# Shaping a minibinder against Hfq

The starting design was a helical minibinder of 88 residues, modelled with its second and third helices lying against the RNA chaperone Hfq from Paraburkholderia.

Target sequence: MTALPDVQDDFLRILIKNKTAVNVFLVSGIRLSGQLAAFDQFAVLLGSDSGSQLVFKHAISTVLPVNGRAQASEPTEVPVSGGKPNHVRGRVR

Starting design: SREIYEARIYAINDEIERFFEAMLALASPKKQEEIRKRQRVDREVFRMIQEEIRKGPSEAEMKELLGQMIFVKLWTMSAVLDVMRAPD

Here is the predicted structure of the unmutated complex.
């Protein structure tokens, strides 16, 4: 571990190395989807089928790694339904 | 089992929420505004995870959701700590 003070950069390197698809959630509430291509101390480069966009790190609230687009591990259908208070159908109970 | 992974996912969210509460208690008013914006986004992300749980995922899929939650926790806490360290 060579860069102790920046855990986020370690995560970015892992995501880029593994070609992991991500959702990037901005502080504004906007969600971007794509695959991280590069980064520096100020910004990340997020690539998608529609092109690349530069996202400043200070605008990022969180990054959610997703399985499916970049990995062939056991993905099932991406679930899309909403929440249920009774978890019998939603598997929370 | 799926139930164990689900319980861990909720426990991680409780940790994140307690972390936000602790940081809000320590932060200046300007930093509190920034932290609350991030808390709202984090809550939205957790709602998405809850929706996935409700769909009845397999044990393997639930383990993947747990991995996503762990990643979200570590990223979010690191980002908020950066806000705390920044000059006002």
């Amino acid at each position: 571990m060579t860069a102790l003070p920046d855990v986020q950069d370690d995560f970015l390197r892992i995501l880029i190395k593994n070609k992991t698809a991500v959702n990037v959630f901005l502080v504004s509430g906007i969600r971007l989807s794509g695959q991280l291509a590069a980064f520096d101390q100020f910004a990340v480069l997020l690539g998608s089928d529609s092109g690349s966009q530069l996202v400043f790190k200070h605008a990022i609230s969180t990054v959610l790694p997703v399985n499916g687009r970049a990995q062939a591990s056991e993905p099932t259908e991406v679930p899309v339904s909403g929440g249920k208070p009774n978890h019998v159908r939603g598997r929370v109970r | 089992s799926r139930e164990i992974y689900e319980a861990r996912i909720y426990a991680i969210n409780d940790e994140i929420e307690r972390f936000f509460e602790a940081m809000l208690a320590l932060a200046s008013p300007k930093k509190q505004e920034e932290i609350r914006k991030r808390q709202r986004v984090d809550r939205e992300v957790f709602r998405m995870i809850q929706e996935e749980i409700r769909k009845g995922p397999s044990e393997a899929e639930m383990k993947e959701l747990l991995g996503q939650m762990i990643f979200v926790k570590l990223w979010t806490m690191s980002a908020v700590l950066d806000v705390m360290r920044a000059p006002d």

Binder helix 2 covered Hfq Phe25 and Val27. Helix 3 lay along the target strand running from Ser61 to Pro65 and reached the target helix bearing Gln8, Phe11, Leu12 and Leu15. All structures and binding changes described here were computed, and none was checked by experiment.

## 1. V41S and E52Y

In binder helix 2, Val41 rested on Hfq Phe25, Val27 and Ser61, while Glu52 had no lasting contact. The candidate ranked worse than the start, which remained the working design. It could not be placed reliably, but serine may have been too small and polar for this largely nonpolar patch.

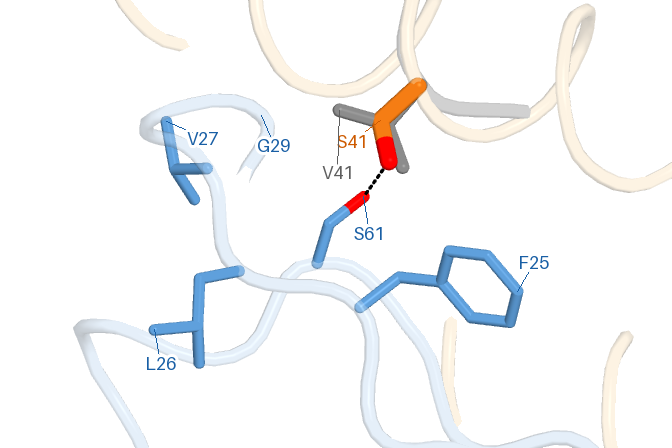
V41S near Hfq Phe25, Val27 and Ser61, with the old side chain gray, the new one orange and target residues blue. Each close-up shows one of several predicted models, with close polar atoms joined by dashes; the text follows the consensus of the predictions, so the two can differ.

## 2. R38S and M48D

Binder Arg38 lay against Hfq Val27 and hydrogen-bonded to the target backbone at His58 and Ile60; Met48 covered Hfq Phe25. The pair was expected to reduce affinity greatly. No dependable structure emerged, though losing arginine's reach and setting a charge beside an aromatic ring were both plausible costs.

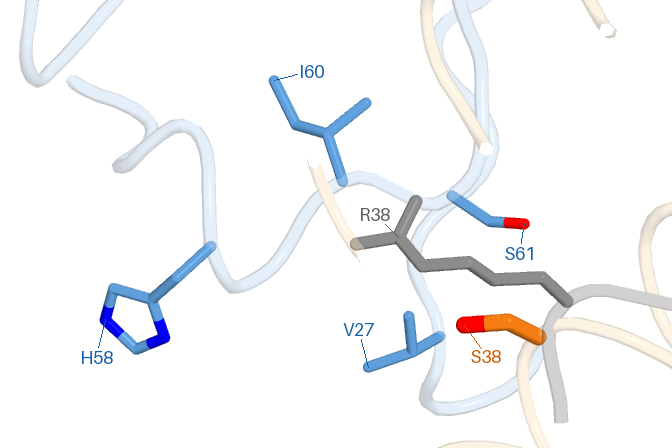
R38S beside Hfq Val27, His58, Ile60 and Ser61.

## 3. E6M and I53V

Neither Glu6 in binder helix 1 nor Ile53 in helix 2 touched the target consistently. The ranking hardly moved, and neither mutation was kept. The new residues also stayed clear of Hfq, while the binder shifted and its Glu64 let go of target Asn67, suggesting that this contact mattered little.

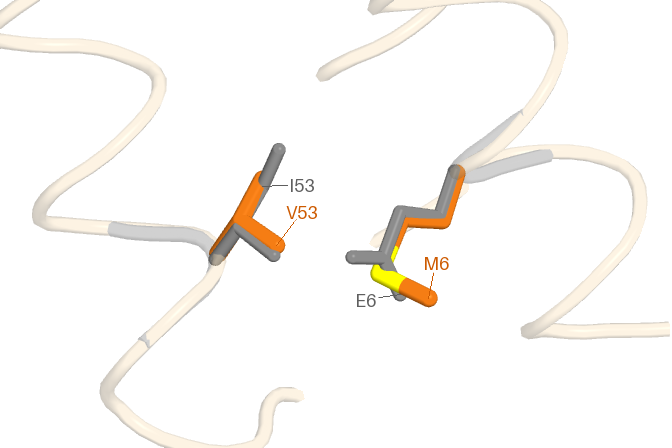
I53V and E6M, with the old binder overlaid on the new pose and no target residue close enough to draw.

## 4. W75F and A79N

In binder helix 3, Trp75 sat among Hfq Gln8, Leu12, Ile60, Thr62 and Val63, and Ala79 grazed target Gln8 and Ser61. This candidate ranked better and became the working design.

The binder shifted, and its Phe75 reached Hfq Phe11 in place of Ile60. Asn79 hydrogen-bonded to target Gln8 and the backbone of Ile60 and Ser61, while the backbone of binder Val72 gained a bond to Hfq Thr62. A better-fitting ring, the added polar bonds or both could have been responsible.

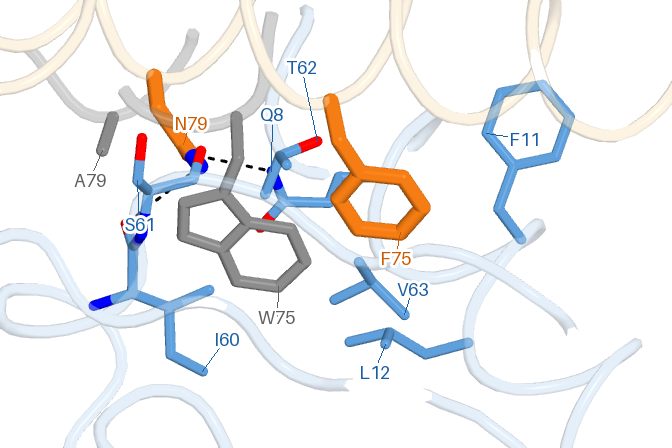
W75F and A79N among Hfq Gln8, Phe11, Leu12 and Ile60 to Val63.

## 5. E34M, E44A, E64Y and F71Y

Binder Glu34 and Glu44 brushed Hfq Val27 and Gly29, respectively. Glu64 hydrogen-bonded to target Asn67, and Phe71 nestled against target Phe11, Leu15 and Pro65. The result ranked far worse, with no trustworthy pose. A hydroxyl in the nonpolar surroundings of binder position 71 was one possible cause among several.

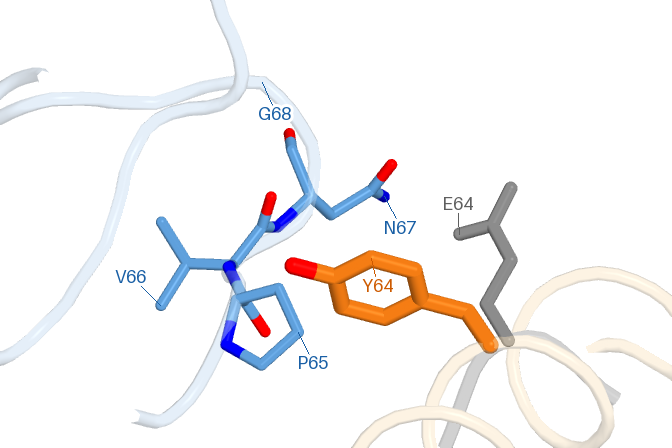
E64Y overlaid on the earlier pose, near Hfq Pro65 to Gly68.

## 6. S78T and N79D

Binder Ser78 lightly touched Hfq Leu4 and Gln8, while Asn79 bonded to target Gln8 and the backbone of Ile60 and Ser61. Predicted affinity fell sharply, and the binding geometry was uncertain. Aspartate lacks asparagine's side-chain hydrogen-bond donor and may have been repelled by backbone carbonyls, although the threonine could also have contributed.

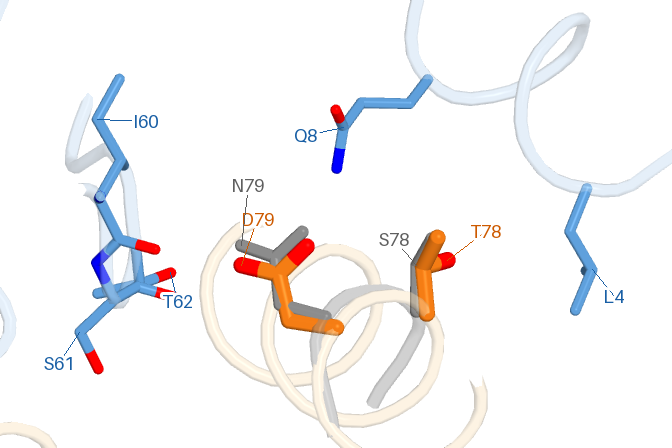
N79D and S78T overlaid on the earlier pose, near Hfq Leu4, Gln8, Ile60 and Ser61.

## 7. E34R and R40E

These mutations reversed charges on binder helix 2, where Glu34 skimmed Hfq Val27 and Arg40 had no stable partner on the target. The candidate ranked worse. Neither new residue held a contact, and in the shifted pose binder Lys37 left Hfq Val27, so the harm may have been indirect.

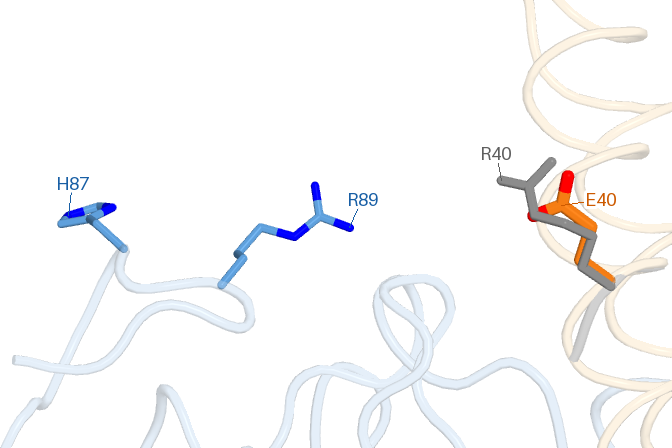
R40E with Hfq His87 and Arg89.

## 8. F75Y, T76I, S78H and N79E

Binder Phe75 bridged the target's helix and strand, and Thr76 hydrogen-bonded to Hfq Thr62. Ser78 grazed Hfq Gln8, to which binder Asn79 bonded. Together the mutations were expected to reduce affinity severely. Without a reliable structure, crowding and lost hydrogen bonds in this close-fitting stretch could only be suspected.

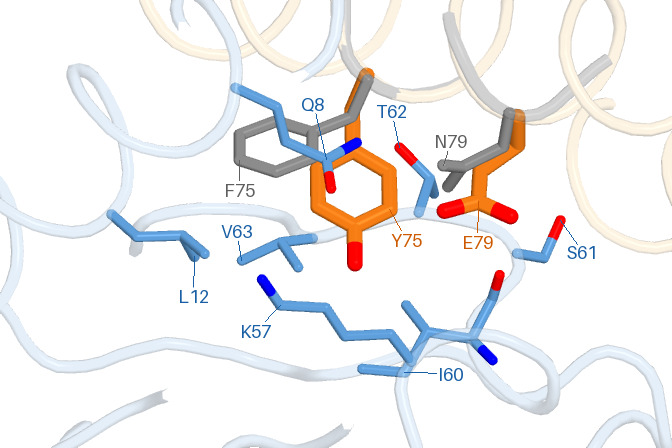
F75Y and N79E overlaid on the earlier pose, near Hfq Gln8, Leu12, Lys57 and Ile60 to Val63.

## 9. E51Y and F75H

Binder Glu51 made no persistent contact, whereas Phe75 met Hfq Gln8, Phe11, Leu12, Thr62 and Val63. The candidate ranked far worse and could not be positioned with confidence. Histidine seemed the likelier cause, since its smaller, polar ring is a poor substitute for phenylalanine among hydrophobic neighbours.

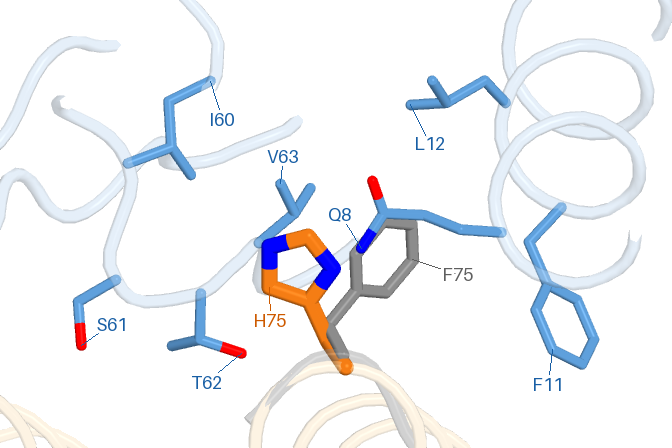
F75H overlaid on the earlier pose, among Hfq Gln8, Phe11, Leu12 and Val63.

## 10. L66A, L74D, N79S and D82N

On binder helix 3, Leu74 leaned on Hfq Phe11, and Asn79 bonded to target Gln8, Ile60 and Ser61. The binder's Leu66 and Asp82 had no regular contacts. The combination ranked better and was carried forward as the working design.

In a shifted pose, Asp74 still lay against Hfq Phe11, Ser79 kept the bonds to target Gln8 and the Ser61 backbone, and Asn82 just reached target Asp6 and Gln8. Binder Phe71 gained contact with Hfq Val63, although the hydrogen bonds from Arg38 to target Ile60 and from Val72 to target Thr62 were lost. Removing a negative charge near Hfq Asp6 may have helped, but no mutation was tested alone.

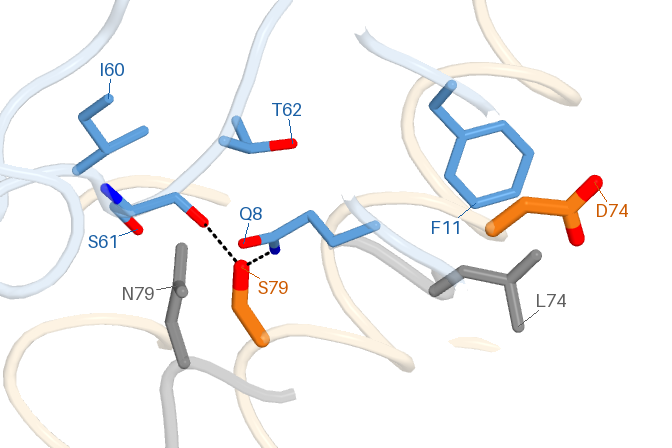
N79S and L74D beside Hfq Gln8, Phe11 and Ser61.

## 11. I49F and S78A

Binder Ile49 only just met Hfq Leu64, and Ser78 now hydrogen-bonded to target Gln8. Expected affinity was essentially unchanged, so the working design stood. Phe49 settled on Hfq Leu64 and Ala78 on Hfq Val7 and Gln8. This packing, with new hydrogen bonds nearby, may have offset the lost serine bond.

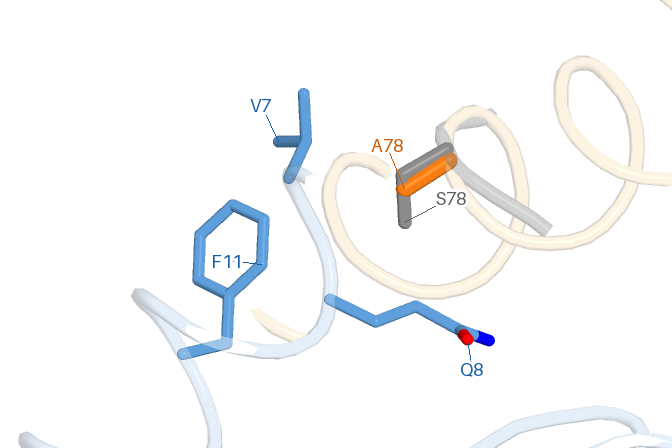
S78A beside Hfq Val7, Gln8 and Phe11.

## 12. K31A and I49F

Binder Lys31 had no settled target contact, and Ile49 sat at the edge of Hfq Leu64. The candidate ranked about level with the working design and was set aside. Phe49 again covered target Leu64, suggesting that extra bulk there offered little.

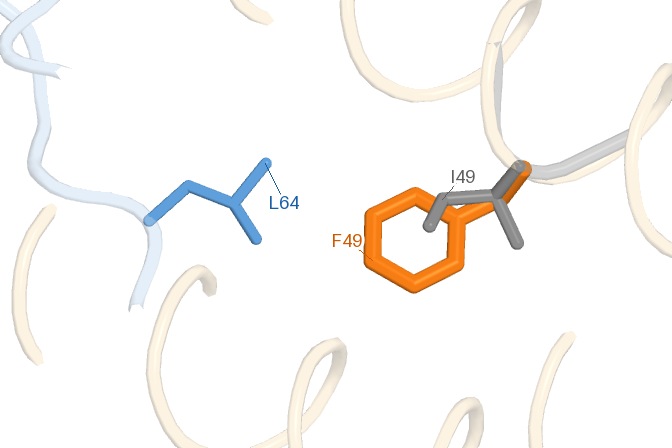
I49F beside Hfq Leu64, with the old binder overlaid on the new pose.

## 13. I12A and D42H

Neither Ile12 in binder helix 1 nor Asp42 in helix 2 engaged Hfq steadily. The pair was expected to enhance affinity and entered the working design. The new residues made no steady contact either, but the pose shifted: the binder's Val72 backbone regained its bond to Hfq Thr62, and Ser78 pressed against target Gln8. The contacts did not explain how the mutations produced this gain.

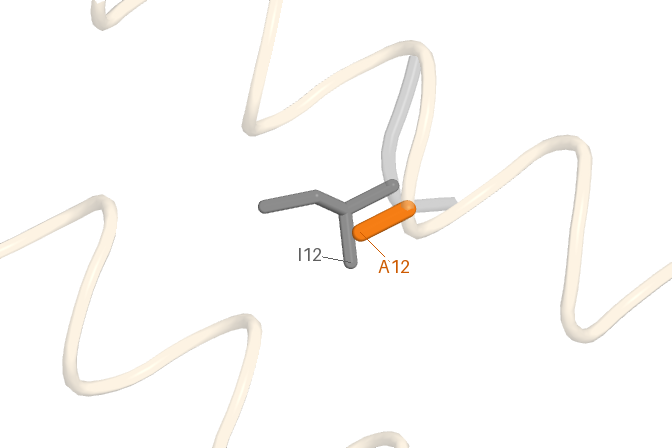
I12A, with no target residue close enough to draw.

## 14. R38T and Q68Y

Binder Arg38 touched Hfq Val27 and Ser61 and bonded to the His58 backbone. Gln68 lay on target Leu64 and bonded to the Pro65 backbone. Replacing both gave a far worse ranking and no credible pose. Threonine was probably too short, and tyrosine perhaps too bulky, to preserve those bonds.

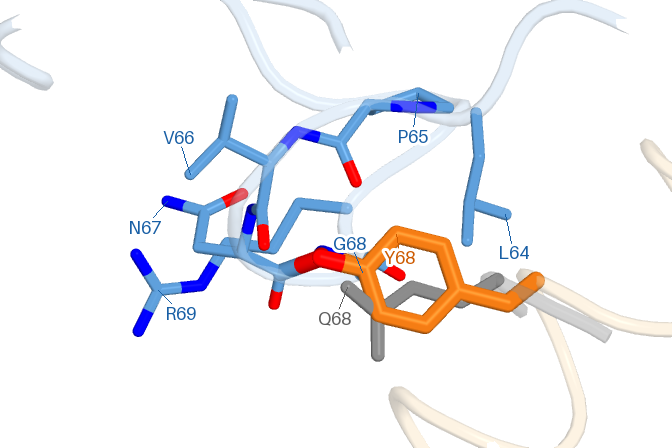
Q68Y beside Hfq Leu64 to Arg69.

## 15. F71K and T76I

Binder Phe71 contacted Hfq Phe11, Leu15, Val63 and Pro65, while Thr76 bonded to target Thr62. A large loss of affinity was predicted, and the pose was unresolved. Both mutations plausibly mismatched their sites, one bringing charge to a hydrophobic patch and the other removing a bonding hydroxyl.

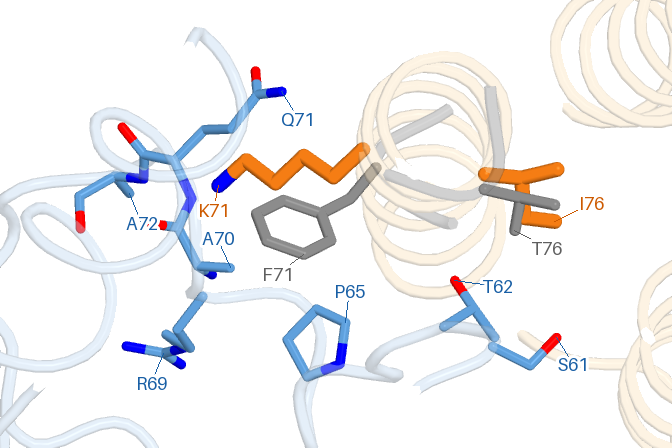
F71K and T76I overlaid on the earlier pose, near Hfq Ser61, Thr62, Pro65 and Arg69.

## 16. E64W and F71Y

Binder Glu64 had only glancing contact with the Hfq loop from Asn67 to Arg69, while Phe71 occupied the patch around target Phe11. This candidate ranked far worse, with no convincing placement. As in candidate 5, the tyrosine hydroxyl was a suspect, but both candidates also put a large aromatic at binder position 64.

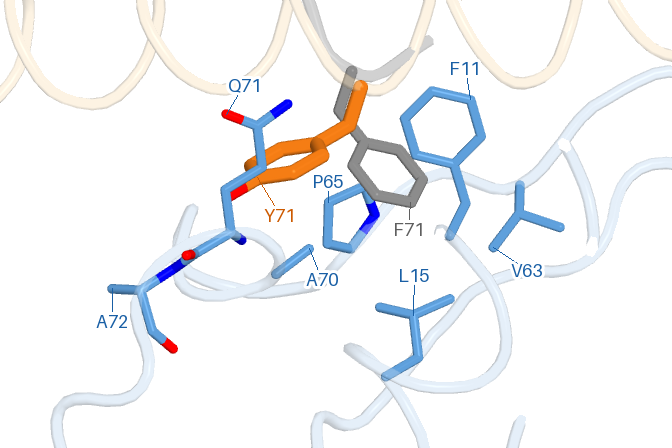
F71Y overlaid on the earlier pose, among Hfq Phe11, Leu15, Val63 and Pro65.

## 17. E34M, V41I, F71L and V72T

Binder Glu34 now lacked a steady contact. Val41 touched Hfq Phe25 and Ser61, Phe71 spanned the patch around Hfq Phe11, and Val72 rested on Hfq Leu64 while its backbone bonded to target Thr62. The set was expected to reduce affinity substantially.

Ile41 kept the same partners, and Thr72 added hydrogen bonds to Hfq Thr62 and the Val63 backbone. However, Leu71 missed target Leu15 and Val63, and binder Ser79 traded its bonds to Hfq Gln8 and Ser61 for one to Ile60. The new bonds apparently could not make up for these losses.

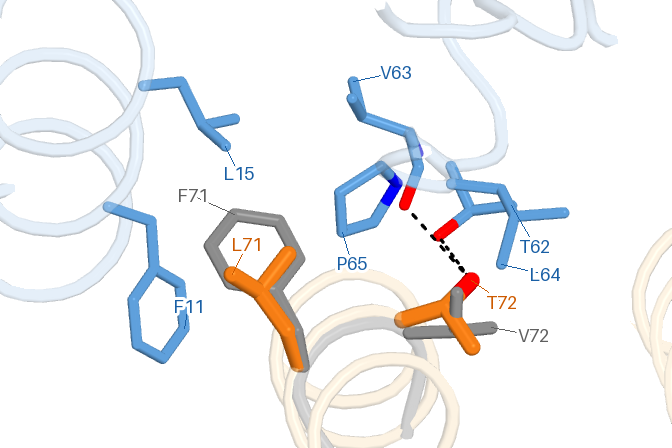
F71L and V72T near Hfq Phe11, Leu15 and Thr62 to Pro65, with the old binder overlaid on the new pose.

## 18. E64K and F75I

Binder Glu64 skirted the loop around Hfq Asn67, and Phe75 joined the target's helix and strand. The candidate ranked far worse. Lys64 only grazed Hfq Asn67, while Ile75 kept target Thr62 and Val63 but lost Gln8, Phe11 and Leu12. Isoleucine seemed too short to bridge the site.

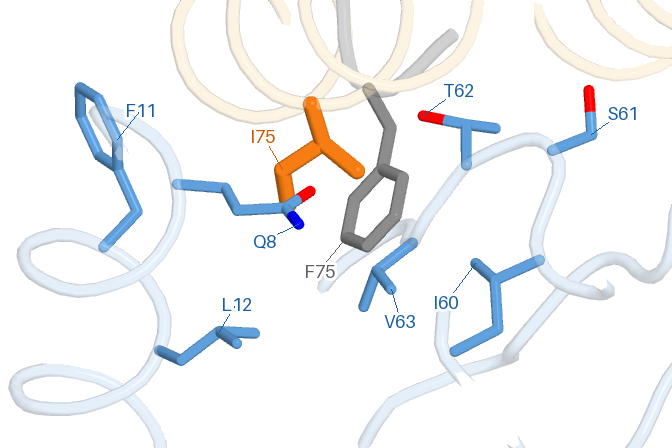
F75I among Hfq Gln8, Phe11, Leu12, Thr62 and Val63.

## 19. F75Y and S78K

Binder Phe75 and Ser78 both lay against Hfq Gln8, with the ring also reaching target Phe11 and the serine supplying a hydrogen bond. Modelled affinity dropped steeply. Tyr75 touched Hfq Ile60 instead of Phe11, much as tryptophan had. Lys78 met target Gln8 without bonding, and binder Ser79 lost its bonds to Hfq Gln8 and Ser61. Either larger side chain might have disturbed this polar network.

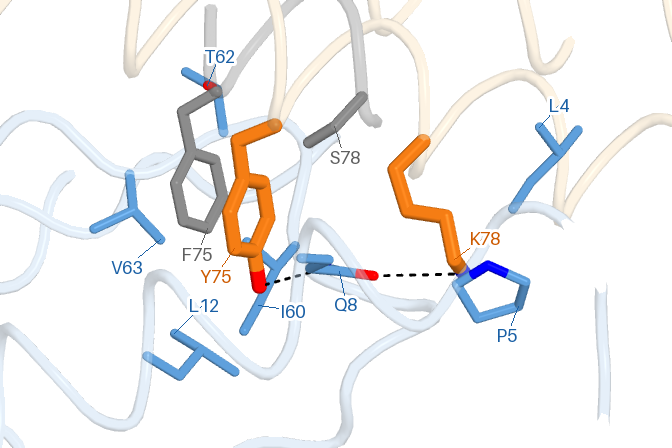
F75Y and S78K near Hfq Leu4, Gln8, Leu12 and Ile60.

## The final design and what Hfq favored

Candidate 13 was the best overall and ranked far better than the start. It carried I12A, D42H, L66A, L74D, W75F, A79S and D82N, and its interface was predicted with confidence.

Final design: SREIYEARIYAANDEIERFFEAMLALASPKKQEEIRKRQRVHREVFRMIQEEIRKGPSEAEMKELAGQMIFVKDFTMSSVLNVMRAPD

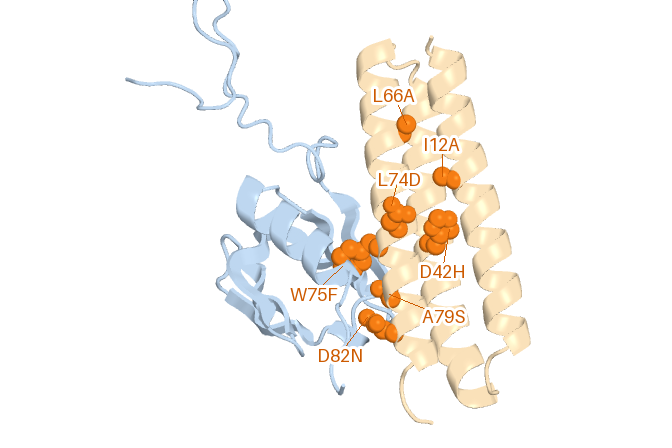
The final complex, with Hfq pale blue, the binder pale orange and side chains that differ from the start as orange spheres.

Because mutations always came in groups, the preferences of single positions remained inferences. The predictions favored phenylalanine at binder positions 71 and 75, covering the hydrophobic surface formed by Hfq Phe11, Leu12, Leu15, Val63 and Pro65. Beside those rings they favored compact, neutral hydrogen-bonding residues: Thr76 facing Hfq Thr62, and serine or asparagine at 79 facing Hfq Gln8 and the Ser61 backbone. Binder position 78 suited a small residue, serine or alanine.

The best-ranked designs also kept binder Arg38 and Gln68 bonded to the target backbone, nonpolar Val41, Val45 and Met48 over Hfq Phe25, and Val72 on Hfq Leu64. The predictions argued against shortening binder Arg38, making the cover over Hfq Phe25 polar, adding bulk at binder position 78 or an acid at 79, and exchanging either central phenylalanine for a polar or aliphatic side chain.